User: The target is bacterial large ribosomal subunit protein uL23.

Target sequence: MKLMAYDIIVRPVITEKSSRMMEMNKYTFEVHPQANKSEILHAVETVFKVKVQSVHTAKVHSKPKRMGMAVGKSRAWKKAIVTVADGQKIEFFEGAGA

Starting minibinder sequence: SEEELEELIEIFERIAEDIQRRMRRQQARIKRLRKEGASKRELEKALEALQRYWELFFRALRVKHRLEEALEELEREREQQQ

Modelled complex:
């Protein structure tokens, strides 16, 4: 199966921790569960027009929902932390520092 | 038509650029709130706004990409009829 760049990157993940990591050129995304590090690297380079230095992935496991739906579950998903090469940044993340 | 697709592509490009500007403002707001020692709730609201703009930005880019694929298909079909 061949995944396109916009299929690989599902959405950004913004938390207090990930927002701090953005200052160190590290960006966190939810990615397609079948995407490998090489595919993720290429997708980020294609979508954001940057050079990626490294990719780290981790699986976020599902857990029971607490929102009153008898037995619900949060879905499992794949997280990627992408380090952009020094001197480059995903442009819109530079508004505060530029 | 190809012209209509080109117009829509430009529209979504401008939408994405507008969202990028809003994201920059939220990033500046987050950085300022941290320096000022703002409450956890104020910081969380700013992070939620940034998350929303990030997601809207991706949706706009995805729509633009789908339009670009449609345009390429029409151009390919035109070339095959020549």
């Amino acid at each position: 199966m061949k995944l396109m760049a916009y299929d690989i990157i599902v959405r950004p993940v913004i938390t207090e921790k990930s927002s701090r990591m953005m200052e160190m050129n590290k960006y966190t995304f939810e990615v397609h569960p079948q995407a490998n590090k090489s595919e993720i690297l290429h997708a980020v380079e294609t979508v954001f027009k940057v050079k990626v230095q490294s990719v780290h992935t981790a699986k976020v496991h599902s857990k029971p929902k607490r929102m009153g739906m008898a037995v619900g579950k949060s879905r499992a998903w794949k997280k990627a932390i992408v380090t952009v090469a020094d001197g480059q940044k995903i442009e819109f993340f530079e508004g505060a520092g530029a | 038509s190809e012209e209509e697709l080109e117009e829509l592509i430009e529209i979504f490009e401008r939408i994405a650029e507008d969202i990028q500007r809003r994201m920059r403002r939220q990033q500046a707001r987050i950085k300022r709130l941290r320096k000022e020692g703002a409450s956890k709730r104020e910081l969380e609201k700013a992070l939620e706004a940034l998350q929303r703009y990030w997601e809207l930005f991706f949706r706009a880019l995805r729509v633009k990409h789908r339009l670009e694929e449609a345009l390429e298909e029409l151009e390919r079909e035109r070339e095959q009829q020549q």

Model: All structures and outcomes here are computed predictions, with no experimental check.

User: How does His65Glu in the binder affect recognition of the target?

Model: Predicted recognition suffers. His65, in the binder's second helix, rests against target Tyr6. With glutamate there, the binder cannot be placed reliably, so no new contacts explain the loss. The starting design stays.

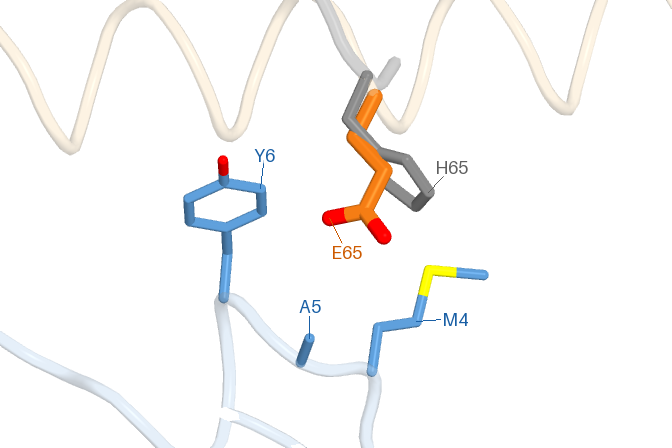
His65Glu beside target Met4, Ala5 and Tyr6, with the old side chain gray, the new one orange and target residues blue. These views use one predicted model apiece and draw its polar contacts as dashes; the discussion ignores those that don't recur across predictions.

User: Is Gln27Asn/His65Glu an upgrade or a downgrade?

Model: A predicted downgrade. Gln27, in the first helix, touches target Phe93 and hydrogen-bonds to its backbone. The variant's position is again uncertain, and since His65Glu does that alone, we learn little about asparagine. Neither mutation is kept.

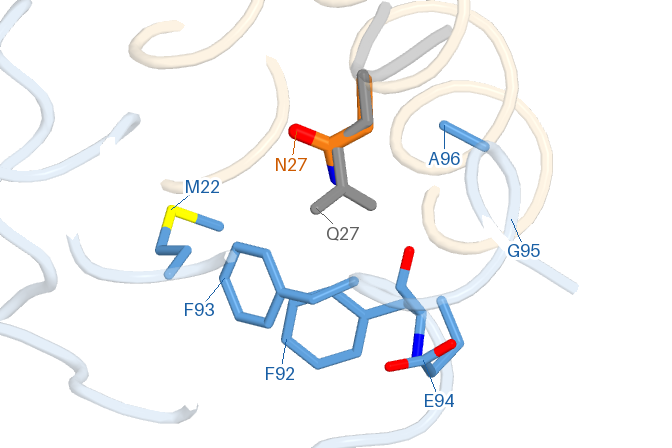
Gln27Asn, overlaid on the earlier design's pose, near target Phe92 to Ala96.

User: Does Glu44Asp/Trp54Ser/His65Glu weaken or strengthen the association?

Model: It is predicted to strengthen it. In the second helix, Trp54 contacts target Pro12, Ile14, Phe29, Phe48, Phe92 and Phe93, whereas serine touches only Pro12. Glu65 now lies along target Met4 to Tyr6 and hydrogen-bonds to the Ala5 and Tyr6 backbone. Binder Phe58 gains target Phe92, although binder Arg62 loses its backbone bonds. Position 44 has no steady contact either way.

Removing the bulky ring may let the helix settle differently, but neither Ser54 nor Asp44 is tested alone. This becomes the best design so far.

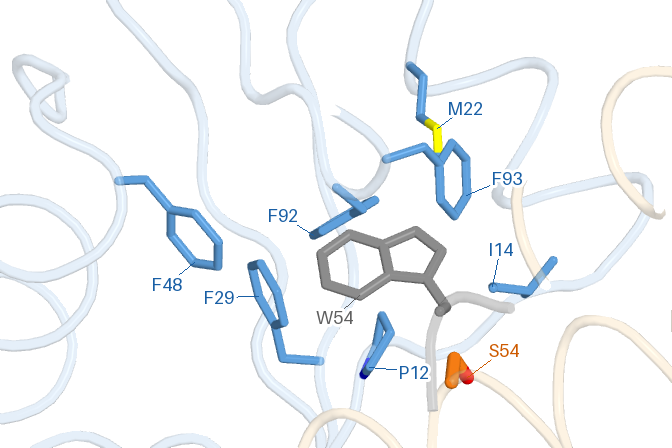
Trp54Ser with target Pro12, Ile14, Phe29, Phe48, Phe92 and Phe93.

User: What does Glu55Ala/Glu65Ile do to recognition?

Model: It suffers in the prediction. Binder Glu55 forms a salt bridge with target Arg11, which alanine hardly reaches. Ile65 still touches target Tyr6, but its hydrocarbon side chain cannot make glutamate's backbone hydrogen bonds. Either loss could be responsible, and both glutamates stay.

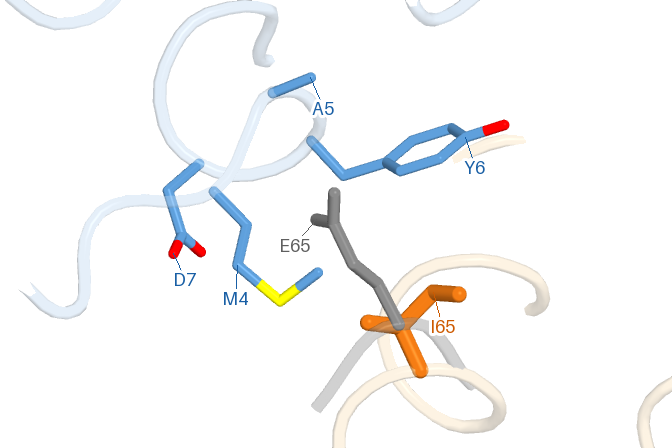
Glu65Ile beside target Met4 to Asp7.

User: For binding, is Phe57Ile/Arg62Lys a step up or down?

Model: A step down, as modelled. Binder Phe57 grazes target Phe92, and isoleucine grazes both Phe92 and Phe93. Lys62, like arginine, touches target Tyr6 and pairs with Asp7. These similar contacts do not explain the decline, and the pair is dropped.

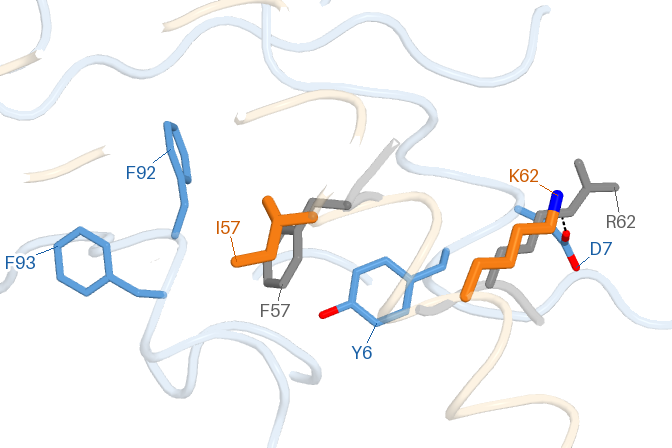
Arg62Lys and Phe57Ile with target Tyr6, Asp7, Phe92 and Phe93.

User: Does Met23Val loosen or tighten the association?

Model: It is expected to tighten it. In the best design so far, Met23 on the first helix has no steady contact, while valine sits against target Phe92. A compact, less flexible hydrophobic group may fit that ring better. Val23 is carried forward.

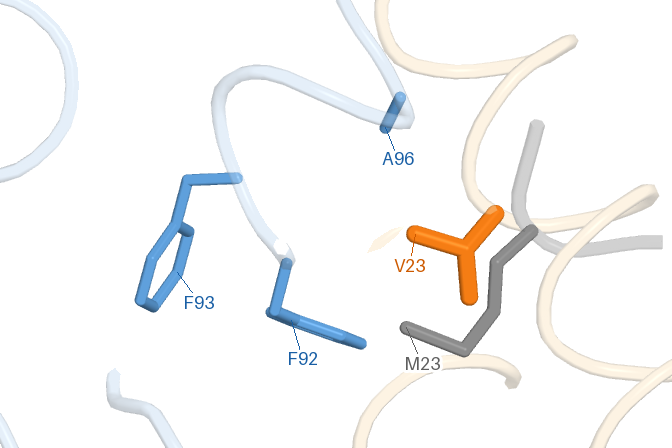
Met23Val near target Phe92, Phe93 and Ala96.

User: How does Gln27Asn affect recognition now?

Model: Predicted recognition improves. Gln27 only leans on target Phe93 at this stage. The shorter asparagine hydrogen-bonds to the backbone of target Phe92 and Glu94 and touches Glu94 and Gly95. Binder Ile30, Lys31 and Arg34 also gain contacts with target Ala96, Gly95 and Ala98, respectively.

The amide seems to hold the target's tail along the first helix, a benefit not seen in the earlier, uncertainly placed variant. Asn27 is kept.

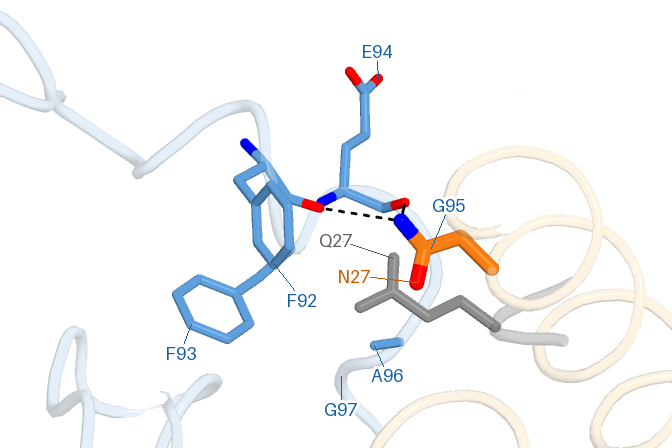
Gln27Asn alongside target Phe92 to Gly97.

User: Is Arg66Tyr/Glu69Phe an upgrade or a downgrade?

Model: Neither; the prediction is a sideways move. Binder Arg66 gives up its salt bridge to target Asp7 for a tyrosine that just brushes Met4. Phe69 touches target Met4, as glutamate does. The effects could be small or could cancel, and neither mutation is adopted.

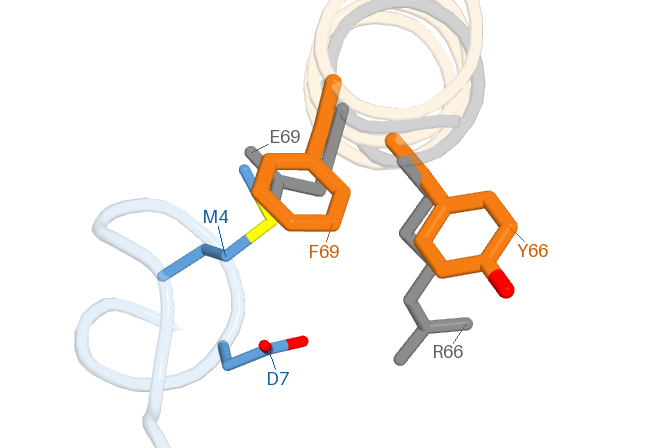
Arg66Tyr and Glu69Phe with target Met4 and Asp7.

User: Does Arg24Lys weaken or strengthen the association?

Model: It does neither in the prediction. Both side chains are positive, and neither holds a steady target contact from this first-helix position. Arg24 stays.

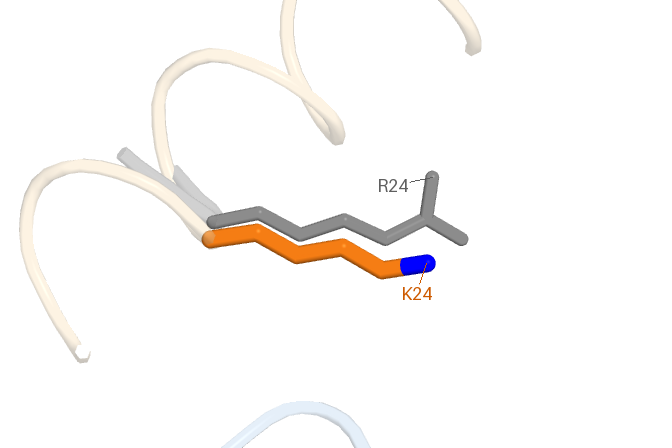
Arg24Lys, with no target residue close enough to draw.

User: What is the effect of Gln20Tyr/Arg24Lys on recognition?

Model: Recognition is predicted to improve. Neither original residue has a steady contact, but Tyr20 lies against target Phe92 and Lys24 hydrogen-bonds to the backbone of target Glu91. Since Lys24 alone makes no difference, the added aromatic contact probably matters, either by itself or by helping position the lysine. Both are kept.

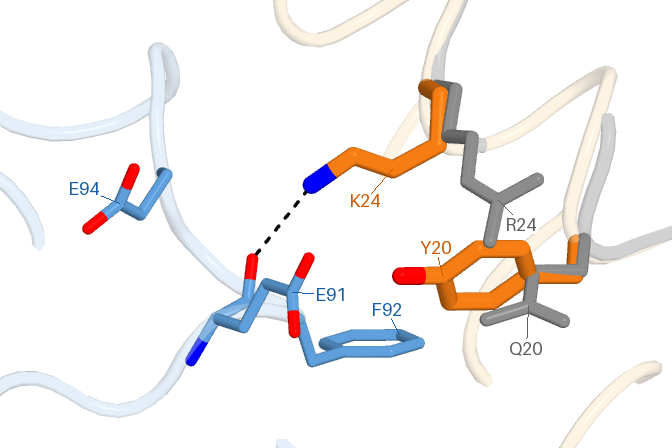
Arg24Lys and Gln20Tyr near target Glu91, Phe92 and Glu94.

User: Is Ser54Leu/Glu65Tyr better or worse for binding?

Model: Far worse, as modelled. Leu54 keeps target Pro12 but trades Phe92 for Phe93. Tyr65 touches target Met4 and Tyr6 without glutamate's backbone bonds. The first helix's contacts also shift: Val23 loses target Phe92, Lys24 its bond to Glu91, and Asn27 its bond to Glu94, despite some new tail contacts.

Extra bulk may disturb the seating of both helices, though the blame cannot be divided. Both mutations are discarded.

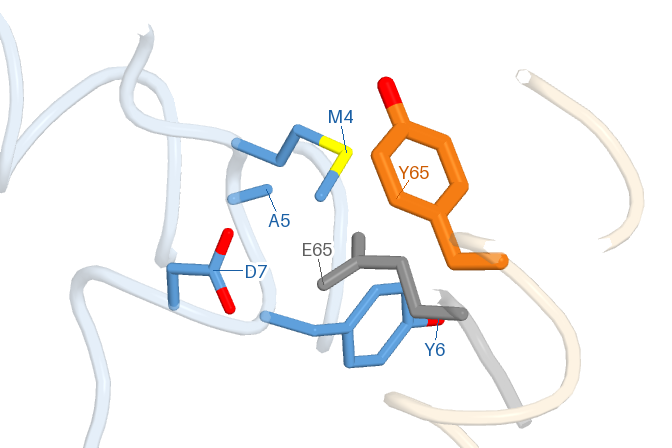
Glu65Tyr beside target Met4 to Asp7.

User: Does Arg34Phe/Gln51Asn/Arg66Lys weaken or strengthen the association?

Model: It is predicted to weaken it. Binder Arg34 hydrogen-bonds to target Ser19 and the Ala96 and Gly97 backbone, while phenylalanine retains only the contact with Ala98. Binder Gln51 bonds to the backbone of target Pro12 and Ile14, but the shorter asparagine reaches only Ile14. Lys66 preserves the salt bridge to target Asp7.

Elsewhere, salt bridges to target Glu16 and Arg11 disappear and another forms to Asp7. The lost polar contacts plausibly account for the decline, and no mutation is retained.

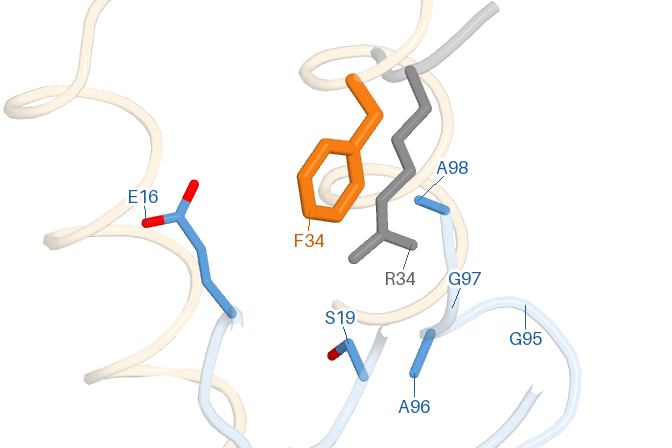
Arg34Phe with target Glu16, Ser19 and Gly95 to Ala98.

User: How does Leu61Met/Glu69Tyr change recognition?

Model: It improves in the prediction. These second-helix positions keep their partners, 61 touching target Tyr6 and 69 touching target Met4, so the contacts offer no clear reason. Flexible methionine might fit the ring better, or losing a negative charge might help. Together they give the best design so far.

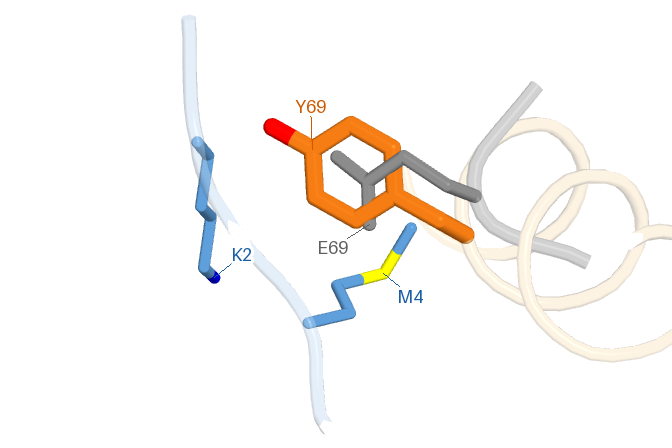
Glu69Tyr near target Lys2 and Met4.

User: Is Ile11Lys/Ser54Ala an upgrade or a downgrade?

Model: Neither, by the prediction. Binder position 11 has no steady target contact with either residue. Ala54 touches target Pro12 and Phe92 just as serine does, suggesting that small size matters more than the hydroxyl. The pair is not adopted.

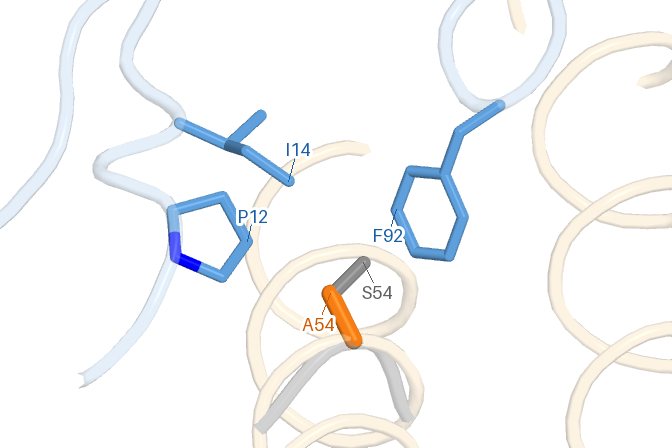
Ser54Ala with target Pro12, Ile14 and Phe92.

User: Does Glu65Gln strengthen or weaken the association?

Model: It is expected to do neither. Glutamine preserves the bonds to the target's Ala5 and Tyr6 backbone, and replaces a close approach of like charges with a hydrogen bond to target Asp7. That brings no evident gain, so shape and backbone bonding appear to matter more than charge. Glu65 remains.

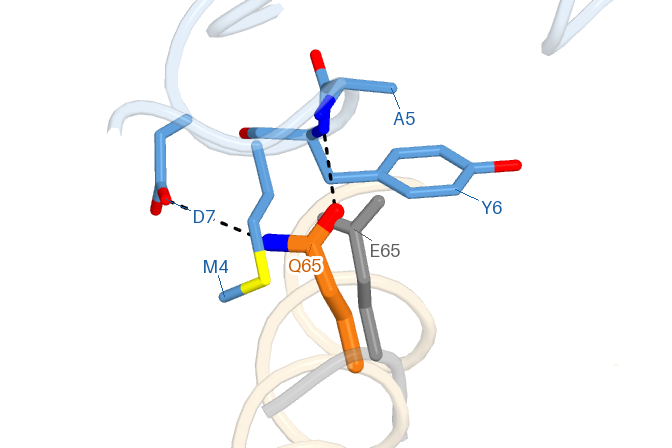
Glu65Gln beside target Met4 to Asp7.

User: What does Tyr69Gln do to recognition?

Model: Predicted recognition is essentially the same. Glutamine touches target Met4 as tyrosine does, so the ring seems dispensable and is unlikely to explain the gain from Leu61Met/Glu69Tyr. Tyr69 stays.

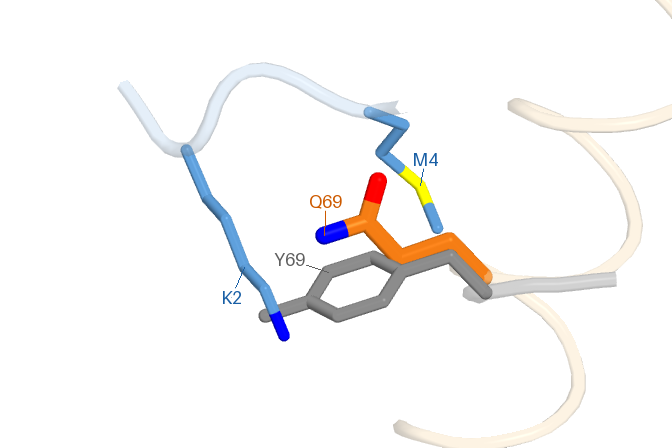
Tyr69Gln near target Lys2 and Met4.

User: For binding, is Lys31Tyr a step up or down?

Model: A sideways move, as computed. Either residue on the first helix rests against target Gly95, which has no side chain to reward a particular charge or ring. Lys31 is retained.

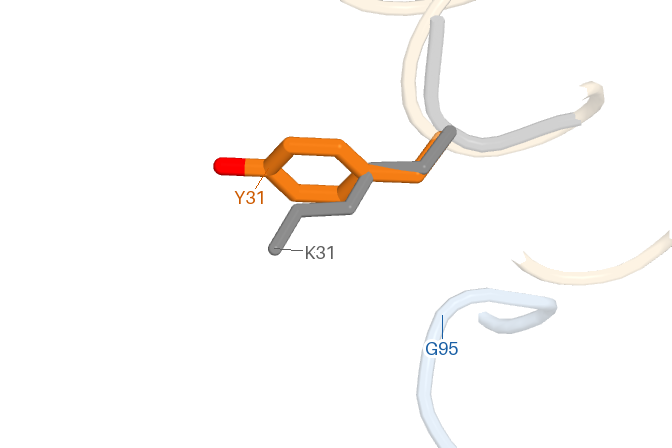
Lys31Tyr next to target Gly95.

User: Which design comes out best overall?

Model: The one carrying Gln20Tyr/Met23Val/Arg24Lys/Gln27Asn/Glu44Asp/Trp54Ser/Leu61Met/His65Glu/Glu69Tyr. It is predicted to be far better than the start, with a confidently modelled interface.

Final sequence: SEEELEELIEIFERIAEDIYRRVKRQNARIKRLRKEGASKRELDKALEALQRYSELFFRAMRVKERLEYALEELEREREQQQ

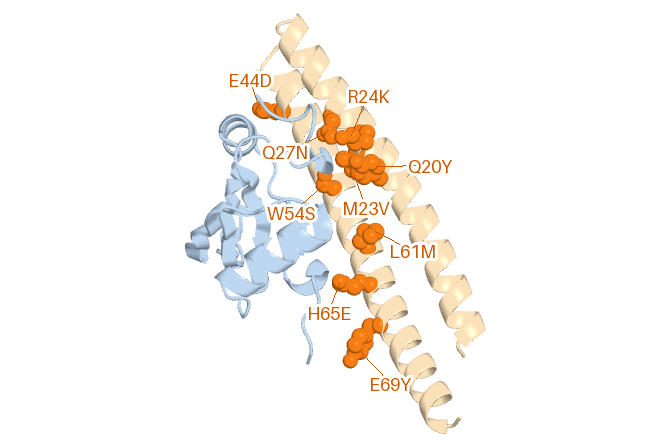
The final complex, with the target pale blue, the binder pale orange and side chains that differ from the start as orange spheres.

User: What does this target want from a binder?

Model: The predictions favor hydrophobic contact around target Phe92, supplied by binder Tyr20, Val23, Phe57 and Phe58. Phe58 also spans target Tyr6, Ile9, Pro12 and Phe48, while binder Leu50 covers Ile14 and Met61 meets Tyr6. Position 54 appears best kept small, as serine or alanine.

They also favor polar side chains that reach exposed target backbone: Lys24, Asn27 and Arg34 along the C-terminal tail, Gln51 at Pro12 and Ile14, and Arg62 with glutamate or glutamine at 65 near the N-terminus. Binder Glu55 complements target Arg11. Positions 31 and 69 look more tolerant.

The changes to avoid, judging mostly from combined mutations, are bulk at 54, hydrophobic or aromatic replacements at 34 and 65, shortening at 51 or 55, and the Phe57Ile/Arg62Lys pair. Context matters too: Glu65 hurts the predicted binding of the starting design on its own, yet is part of an improvement alongside Ser54 and Asp44.